# Nanobody mutations at the interface with a DUF5611 protein

The target, a DUF5611 domain-containing protein from Candidatus Thermoplasmatota: MRSYSIKRGHKPDLNALIKKYFGAEGDVENGMEFVAEGIGKIHIKKEKNSILIETEPMPGDAGGVEIIKKWNDFLFEATGRTAKERKKLMEKEMTGK

The starting nanobody: EVQLLESGGGLVQPGGSLRLSCAASGFSISIYVMSWVRQAPGKGPEWVSGILPYYNIIYYADSVKGRFTISRDNSKNTLYLQMNSLRAEDTAVYYCAREDEERLQEEFEYRGQGTLVTVSS

This is the structural model for those sequences.
């Protein structure tokens, strides 16, 4: 799983967002696992100030490019961070700053 | 400097298989959207498959679903395309590309020189 920090002051309703974007029901505080069309299996759990996420693509379930936009929109609402901001944080993590 | 080097192209009969490789240097493929783009003679580019970093989210064009498989090896900084059940219409130069995640399938930031795949009897 990889960790995605939630921007300070951002207060997402993660259960509602997961239902809105993926139709899955549950409590992200306890961890959730579901299949999302075009993406595959998603494992997601809320931590104190971050979201742990792992995806597992499934054969024959890959979507088109529109899935990328949907994913980035979900993560923007969930974290308060754009794809560019998230990539900058990932780059810092990889270089150890 | 950013470099992408494709290999693995060649002449193959219909129904055959090829595996393309793209060796990347100057950046880590694990954090960039990487794709395979093909261009047949006299045609515009077609994005055939791509993979998103960290999320391991994959897409395929309808024309290649079930026949092509994209993968990566982050430790070798290398992108792969396994092409099975090849058809004459798959004949093209195949490019490895690093895309701008906010402008997908519009422009790529970098691409390699390409590797030619010819599917013919």

The site spans the target's helical stretches V65–N72 and A83–M94, strands carrying R2, Y4 and I53–T55, and nearby loops. Binder CDR1 lies on the later helix, CDR2 reaches from the strands to target W71, and CDR3 sits mostly on the earlier helix.

Every structure and binding outcome here is a computational prediction, not a measurement. Each mutant is compared with the template, meaning the best design so far. Residues belong to the binder unless marked as the target's, and numbering is sequential along each chain rather than by an antibody scheme.

## CDR1 and the C-terminal helix

With Y32→K, predicted binding is reduced. Y32 rests against target K87 and hydrogen-bonds to target E91, whereas the mutant cannot be placed reliably. Lysine could in principle pair with the glutamate, but losing the ring and adding a positive charge beside target K87 probably costs more.

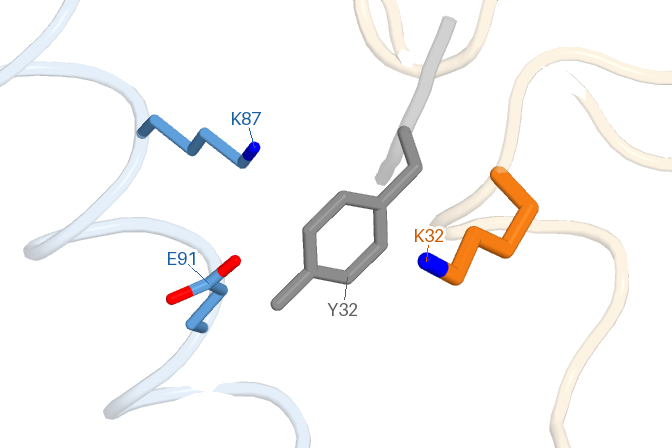
Y32→K beside target K87 and E91, with the old side chain in gray, the new one in orange and target residues in blue. Only one of the repeated predictions is pictured each time, with dashes for its possible hydrogen bonds; some don't hold up in repeat predictions, and the text doesn't count them.

S30→M leaves predicted binding essentially unchanged. Serine only grazes target M94, and methionine packs against it, but the added hydrophobic contact brings no clear benefit. The template keeps serine.

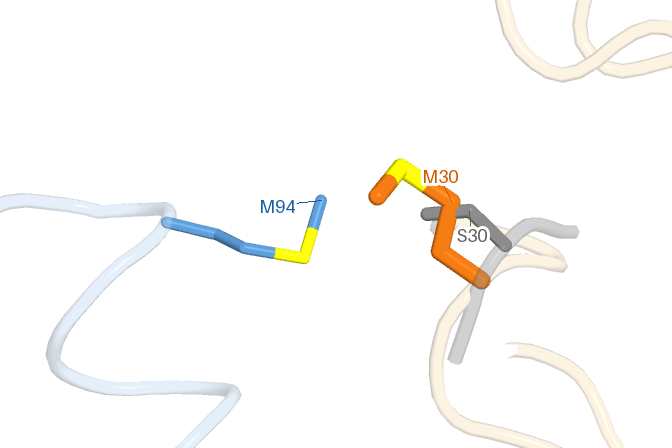
S30→M next to target M94.

## CDR2 and the strands

Predicted affinity falls sharply with Y54→R + Y55→R. In the template, Y54 lies against target R2 and M90, while Y55 nestles among target Y4, W71, L75 and M90. No dependable pose emerges for the mutant. Two positive charges probably suit neither this hydrophobic patch nor the nearby target arginine.

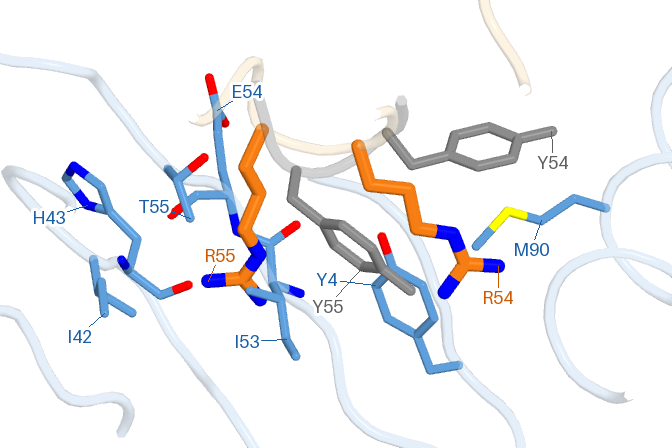
Y54→R + Y55→R laid onto the template's pose, with target residues including Y4, I53, T55 and M90.

L52→Y + N56→Y is expected to bind about as well as the template and is not kept. Y52 retains the contact with target I68 and adds a hydrogen bond to target N72, while Y56 still touches target P57. Y55 trades its backbone hydrogen bond to target T55 for packing, so gains and losses may cancel.

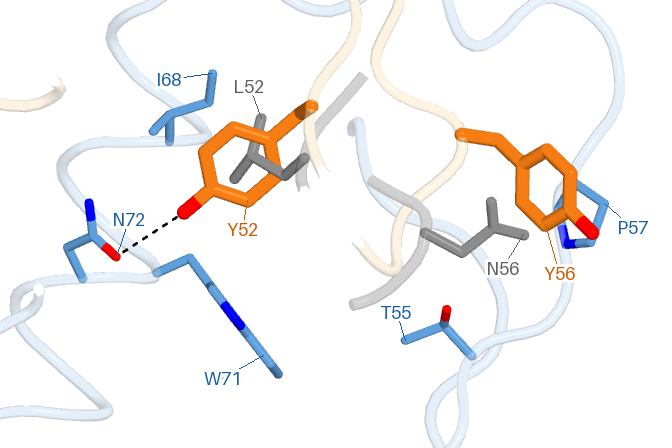
L52→Y + N56→Y among target T55, P57, I68, W71 and N72.

## Where CDR1 meets CDR2

The modelled interface deteriorates badly with S30→V + I31→Y + Y54→K. The template's I31 contacts target E91 and M94, but the mutant's contacts are too uncertain to read. Tyrosine may crowd that helix, or lysine may repel target R2; the effects cannot be separated.

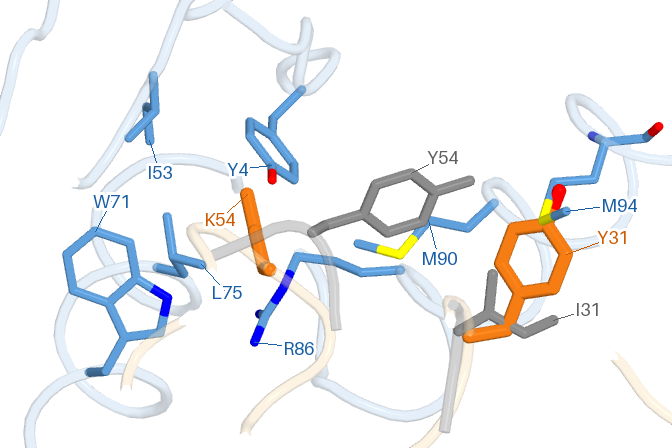
I31→Y + Y54→K laid onto the template's pose, near target Y4, W71, M90 and M94.

With S30→D, predicted binding is improved. In place of a glancing contact with target M94, aspartate forms a salt bridge with target R2, and V33 and I57 both gain packing against target I68. Since methionine made no difference here, charge pairing seems more useful than bulk. This mutant becomes the template.

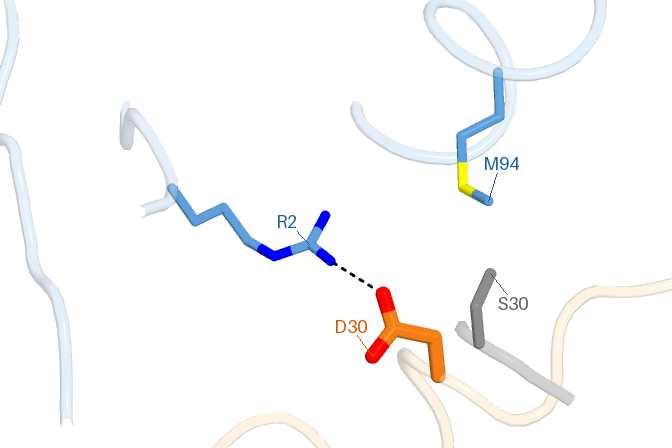
S30→D with target R2 and M94.

Y32→S is expected to be a much weaker binder. The tyrosine packs against target K87 and E91 and hydrogen-bonds to the latter, and without it no trustworthy pose is found. Serine has a hydroxyl too, but presumably lacks both the reach and the flat surface.

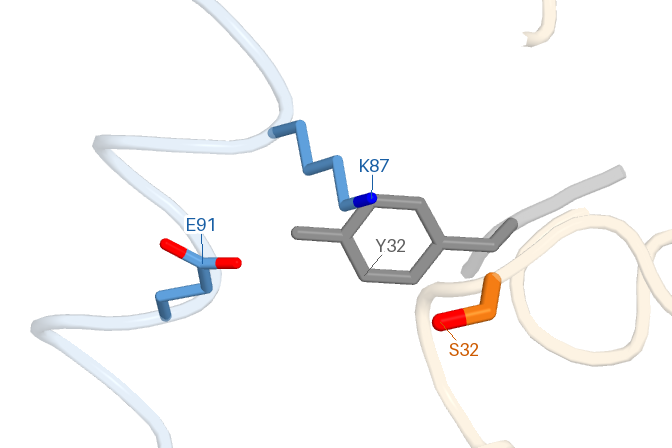
Y32→S beside target K87 and E91.

For I31→E + Y32→H + Y54→Q, predicted affinity drops steeply. The template's I31 packs against target M90 and M94, Y32 bonds to target E91, and Y54 bonds to the backbone of target M1, R2 and I53. The mutant's placement is uncertain. A carboxylate beside the methionines and a shorter ring at 32 are plausible liabilities, though no single mutation can be blamed.

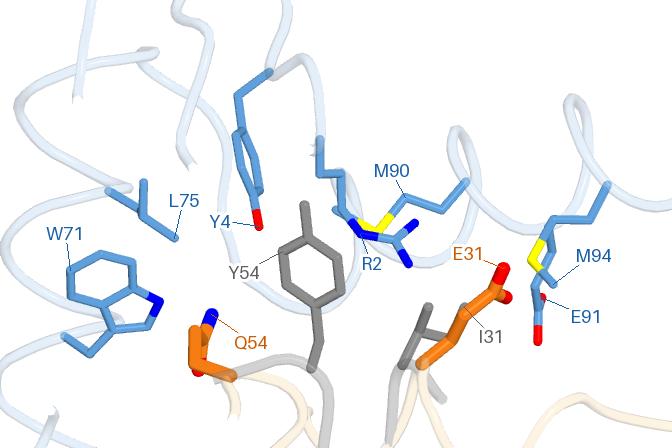
I31→E + Y54→Q laid onto the template's pose, near target R2, M90, E91 and M94.

Y55→H leaves predicted affinity about level. Histidine keeps the hydrogen bond to target Y4 and the packing with target Y4, T55 and W71, and also reaches target R2 and I53. L52 and Y60 gain contacts, but CDR1 loses some, including D30's salt bridge. These changes may offset each other, and the template stays as it is.

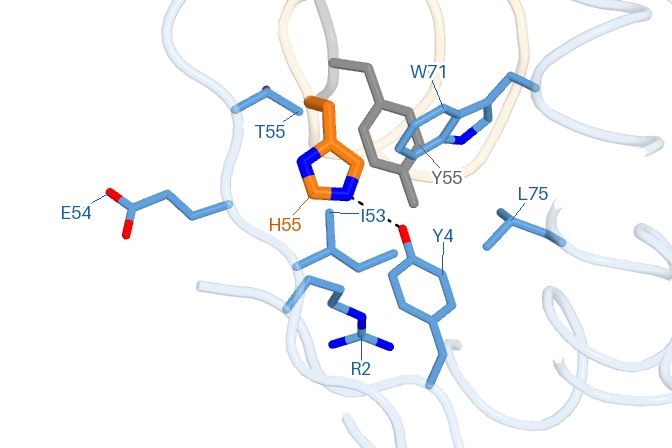
Y55→H among target R2, Y4, I53, T55 and W71.

Predicted binding is greatly reduced by D30→P + Y54→V + I58→T. Proline cannot form the salt bridge with target R2, and valine has no hydroxyl to offer the target backbone. I58 had packed against target A62 and made a backbone hydrogen bond with target G63. With no reliable mutant pose, any of these positions could be responsible.

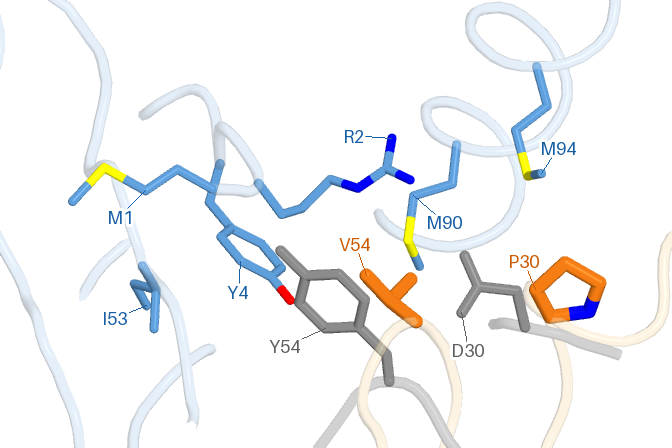
D30→P + Y54→V near target M1, R2, I53 and M94.

## CDR3 and the central helix

E101→F makes the modelled interface far poorer. E101 hydrogen-bonds to target N72 and forms a salt bridge with target K87, linking the two helices. Phenylalanine can do neither, which likely explains why the mutant has no convincing placement.

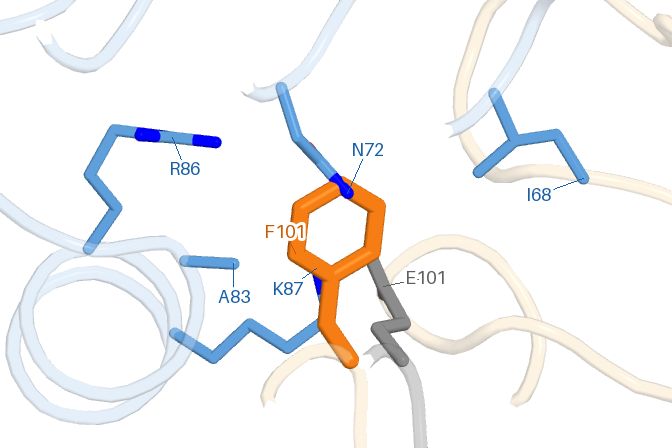
E101→F laid onto the template's pose, near target N72, A83, R86 and K87.

With I57→W + E101→Q, predicted affinity falls a long way. I57 fits among target I39, I67, I68 and W71, where tryptophan may be too large, and glutamine removes the charge that pairs with target K87. The mutant is not docked with confidence, and either change could be the cause.

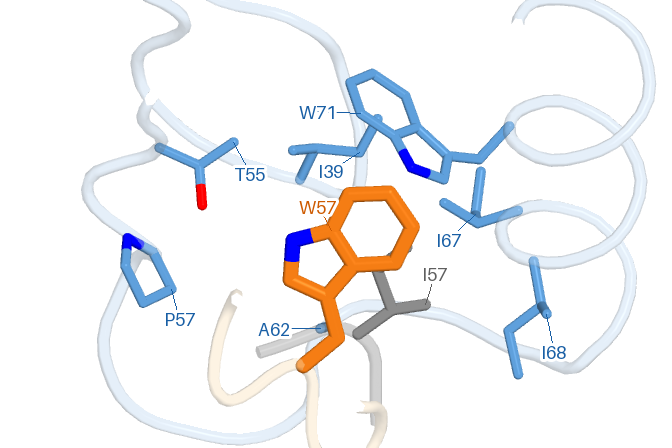
I57→W among target I39, I67, I68 and W71.

## The CDR2 tip and its neighbours

D30→W + Y55→M + I58→F is expected to be a weaker binder. It gives up the carboxylate facing target R2 and the side-chain hydrogen bond to target Y4, while adding bulk near target A62. Those polar losses may matter, but the pose is too doubtful to tell.

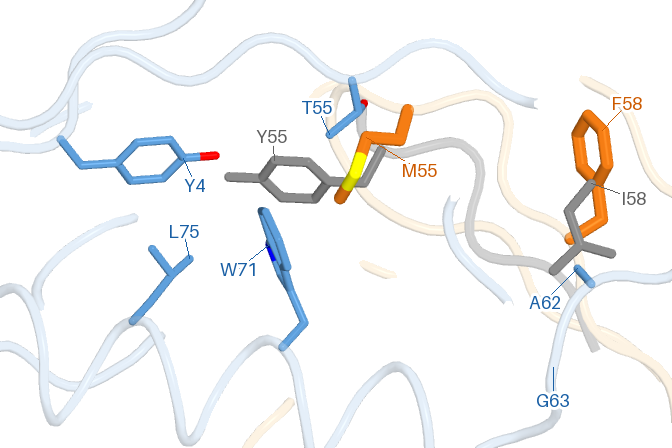
Y55→M + I58→F near target Y4, T55, A62, G63 and W71.

With Y54→Q + Y55→H, predicted affinity rises sharply. Q54 exchanges tyrosine's bonds to the target backbone for hydrogen bonds focused on target R2, and also touches target M90. H55 makes the same contacts as in the single mutant, but now D30's salt bridge survives. Histidine alone was neutral, so glutamine makes the difference in this background, perhaps by holding target R2 where D30 can reach it. Both mutations enter the template.

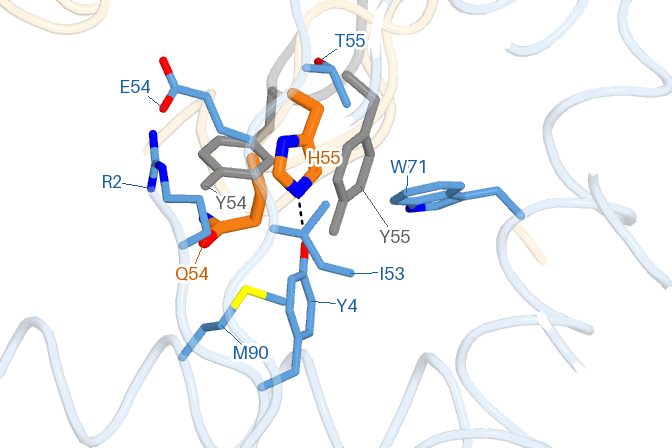
Y54→Q + Y55→H among target R2, Y4, T55, W71 and M90.

N56→L reduces predicted binding. Either side chain touches target P57, so the direct contact does not explain the result. I57 gains a contact with target T55, while I58 and K65 lose packing against target A62 and G63 respectively, which may reflect an unhelpful shift of the loop.

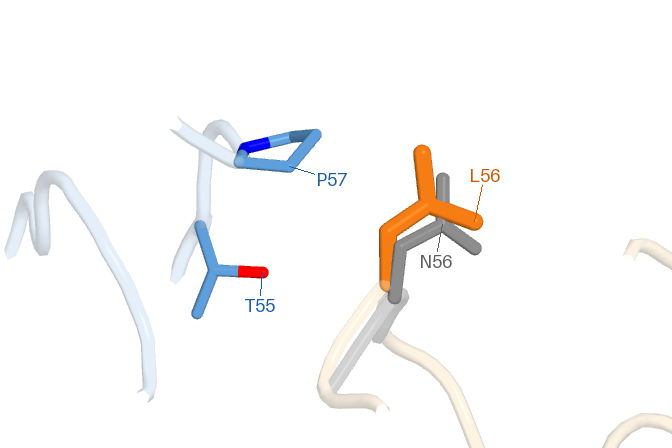
N56→L beside target T55 and P57.

The modelled interface deteriorates markedly with Y32→M + N56→D + Q105→L. The new side chains still meet target K87, P57 and V65 respectively, but the hydrogen bond from position 32 to target E91 disappears, as does E101's to target N72. A new salt bridge between E109 and target K87 apparently does not compensate. This fits the other Y32 replacements without isolating that position.

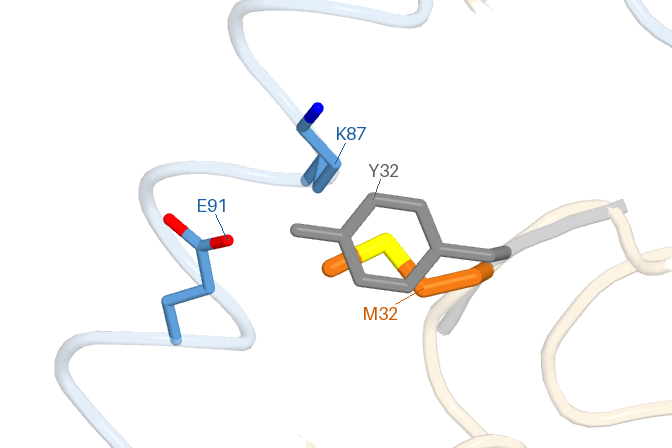
Y32→M beside target K87 and E91.

P53→V + Q54→Y + E109→D is expected to be a stronger binder and becomes the template. The restored Y54 hydrogen-bonds to target E54 and to the backbone of target M1 and R2. D30, I31 and H55 gain backbone hydrogen bonds to target R2, K87 and T55 respectively, although Y60 loses its bond to target G63. Positions 53 and 109 make no lasting target contact before or after. Removing proline may let the loop settle differently, but the credit belongs to the combination.

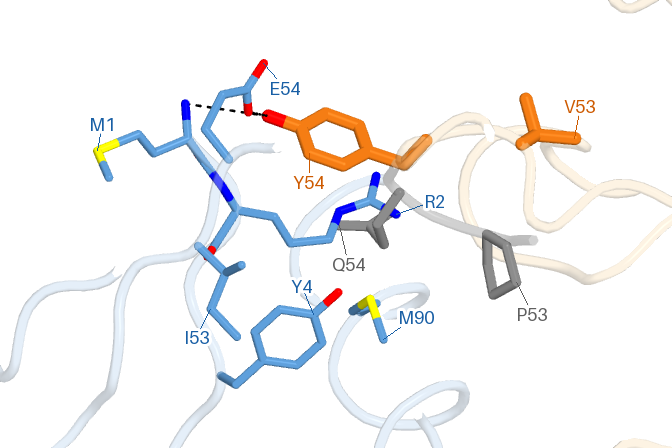
P53→V + Q54→Y near target M1, R2, Y4 and E54.

## What this target wants

The best design overall carries S30→D + P53→V + Y55→H + E109→D. Its interface is modelled with confidence, and its predicted binding is greatly improved over the start.

Its sequence: EVQLLESGGGLVQPGGSLRLSCAASGFSIDIYVMSWVRQAPGKGPEWVSGILVYHNIIYYADSVKGRFTISRDNSKNTLYLQMNSLRAEDTAVYYCAREDEERLQEEFDYRGQGTLVTVSS

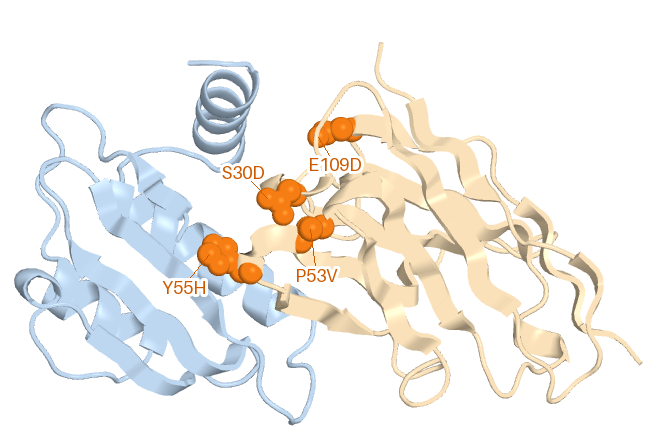
The whole final complex, with the target in pale blue, the binder in pale orange and side chains that differ from the start as orange spheres.

The predictions favor acidic side chains facing the target's basic ones: D30 for target R2, and E101 for target K87 and nearby N72. They also favor tyrosine at 32, combining packing against target K87 with a hydrogen bond to target E91. Hydrophobic contact comes from I31 by target M90 and M94, and from I57, Y59 and L104 around target I68, though none of these binder residues was varied alone.

At the CDR2 tip, the models prefer uncharged hydrogen-bonding side chains: tyrosine or glutamine at 54, depending on the accompanying mutations, and histidine or tyrosine at 55 against target Y4 and W71. They argue against replacing Y32, putting phenylalanine at 101 or using leucine at 56. Positive charges at 54 and 55 also look unfavorable, although that evidence comes only from combined mutations.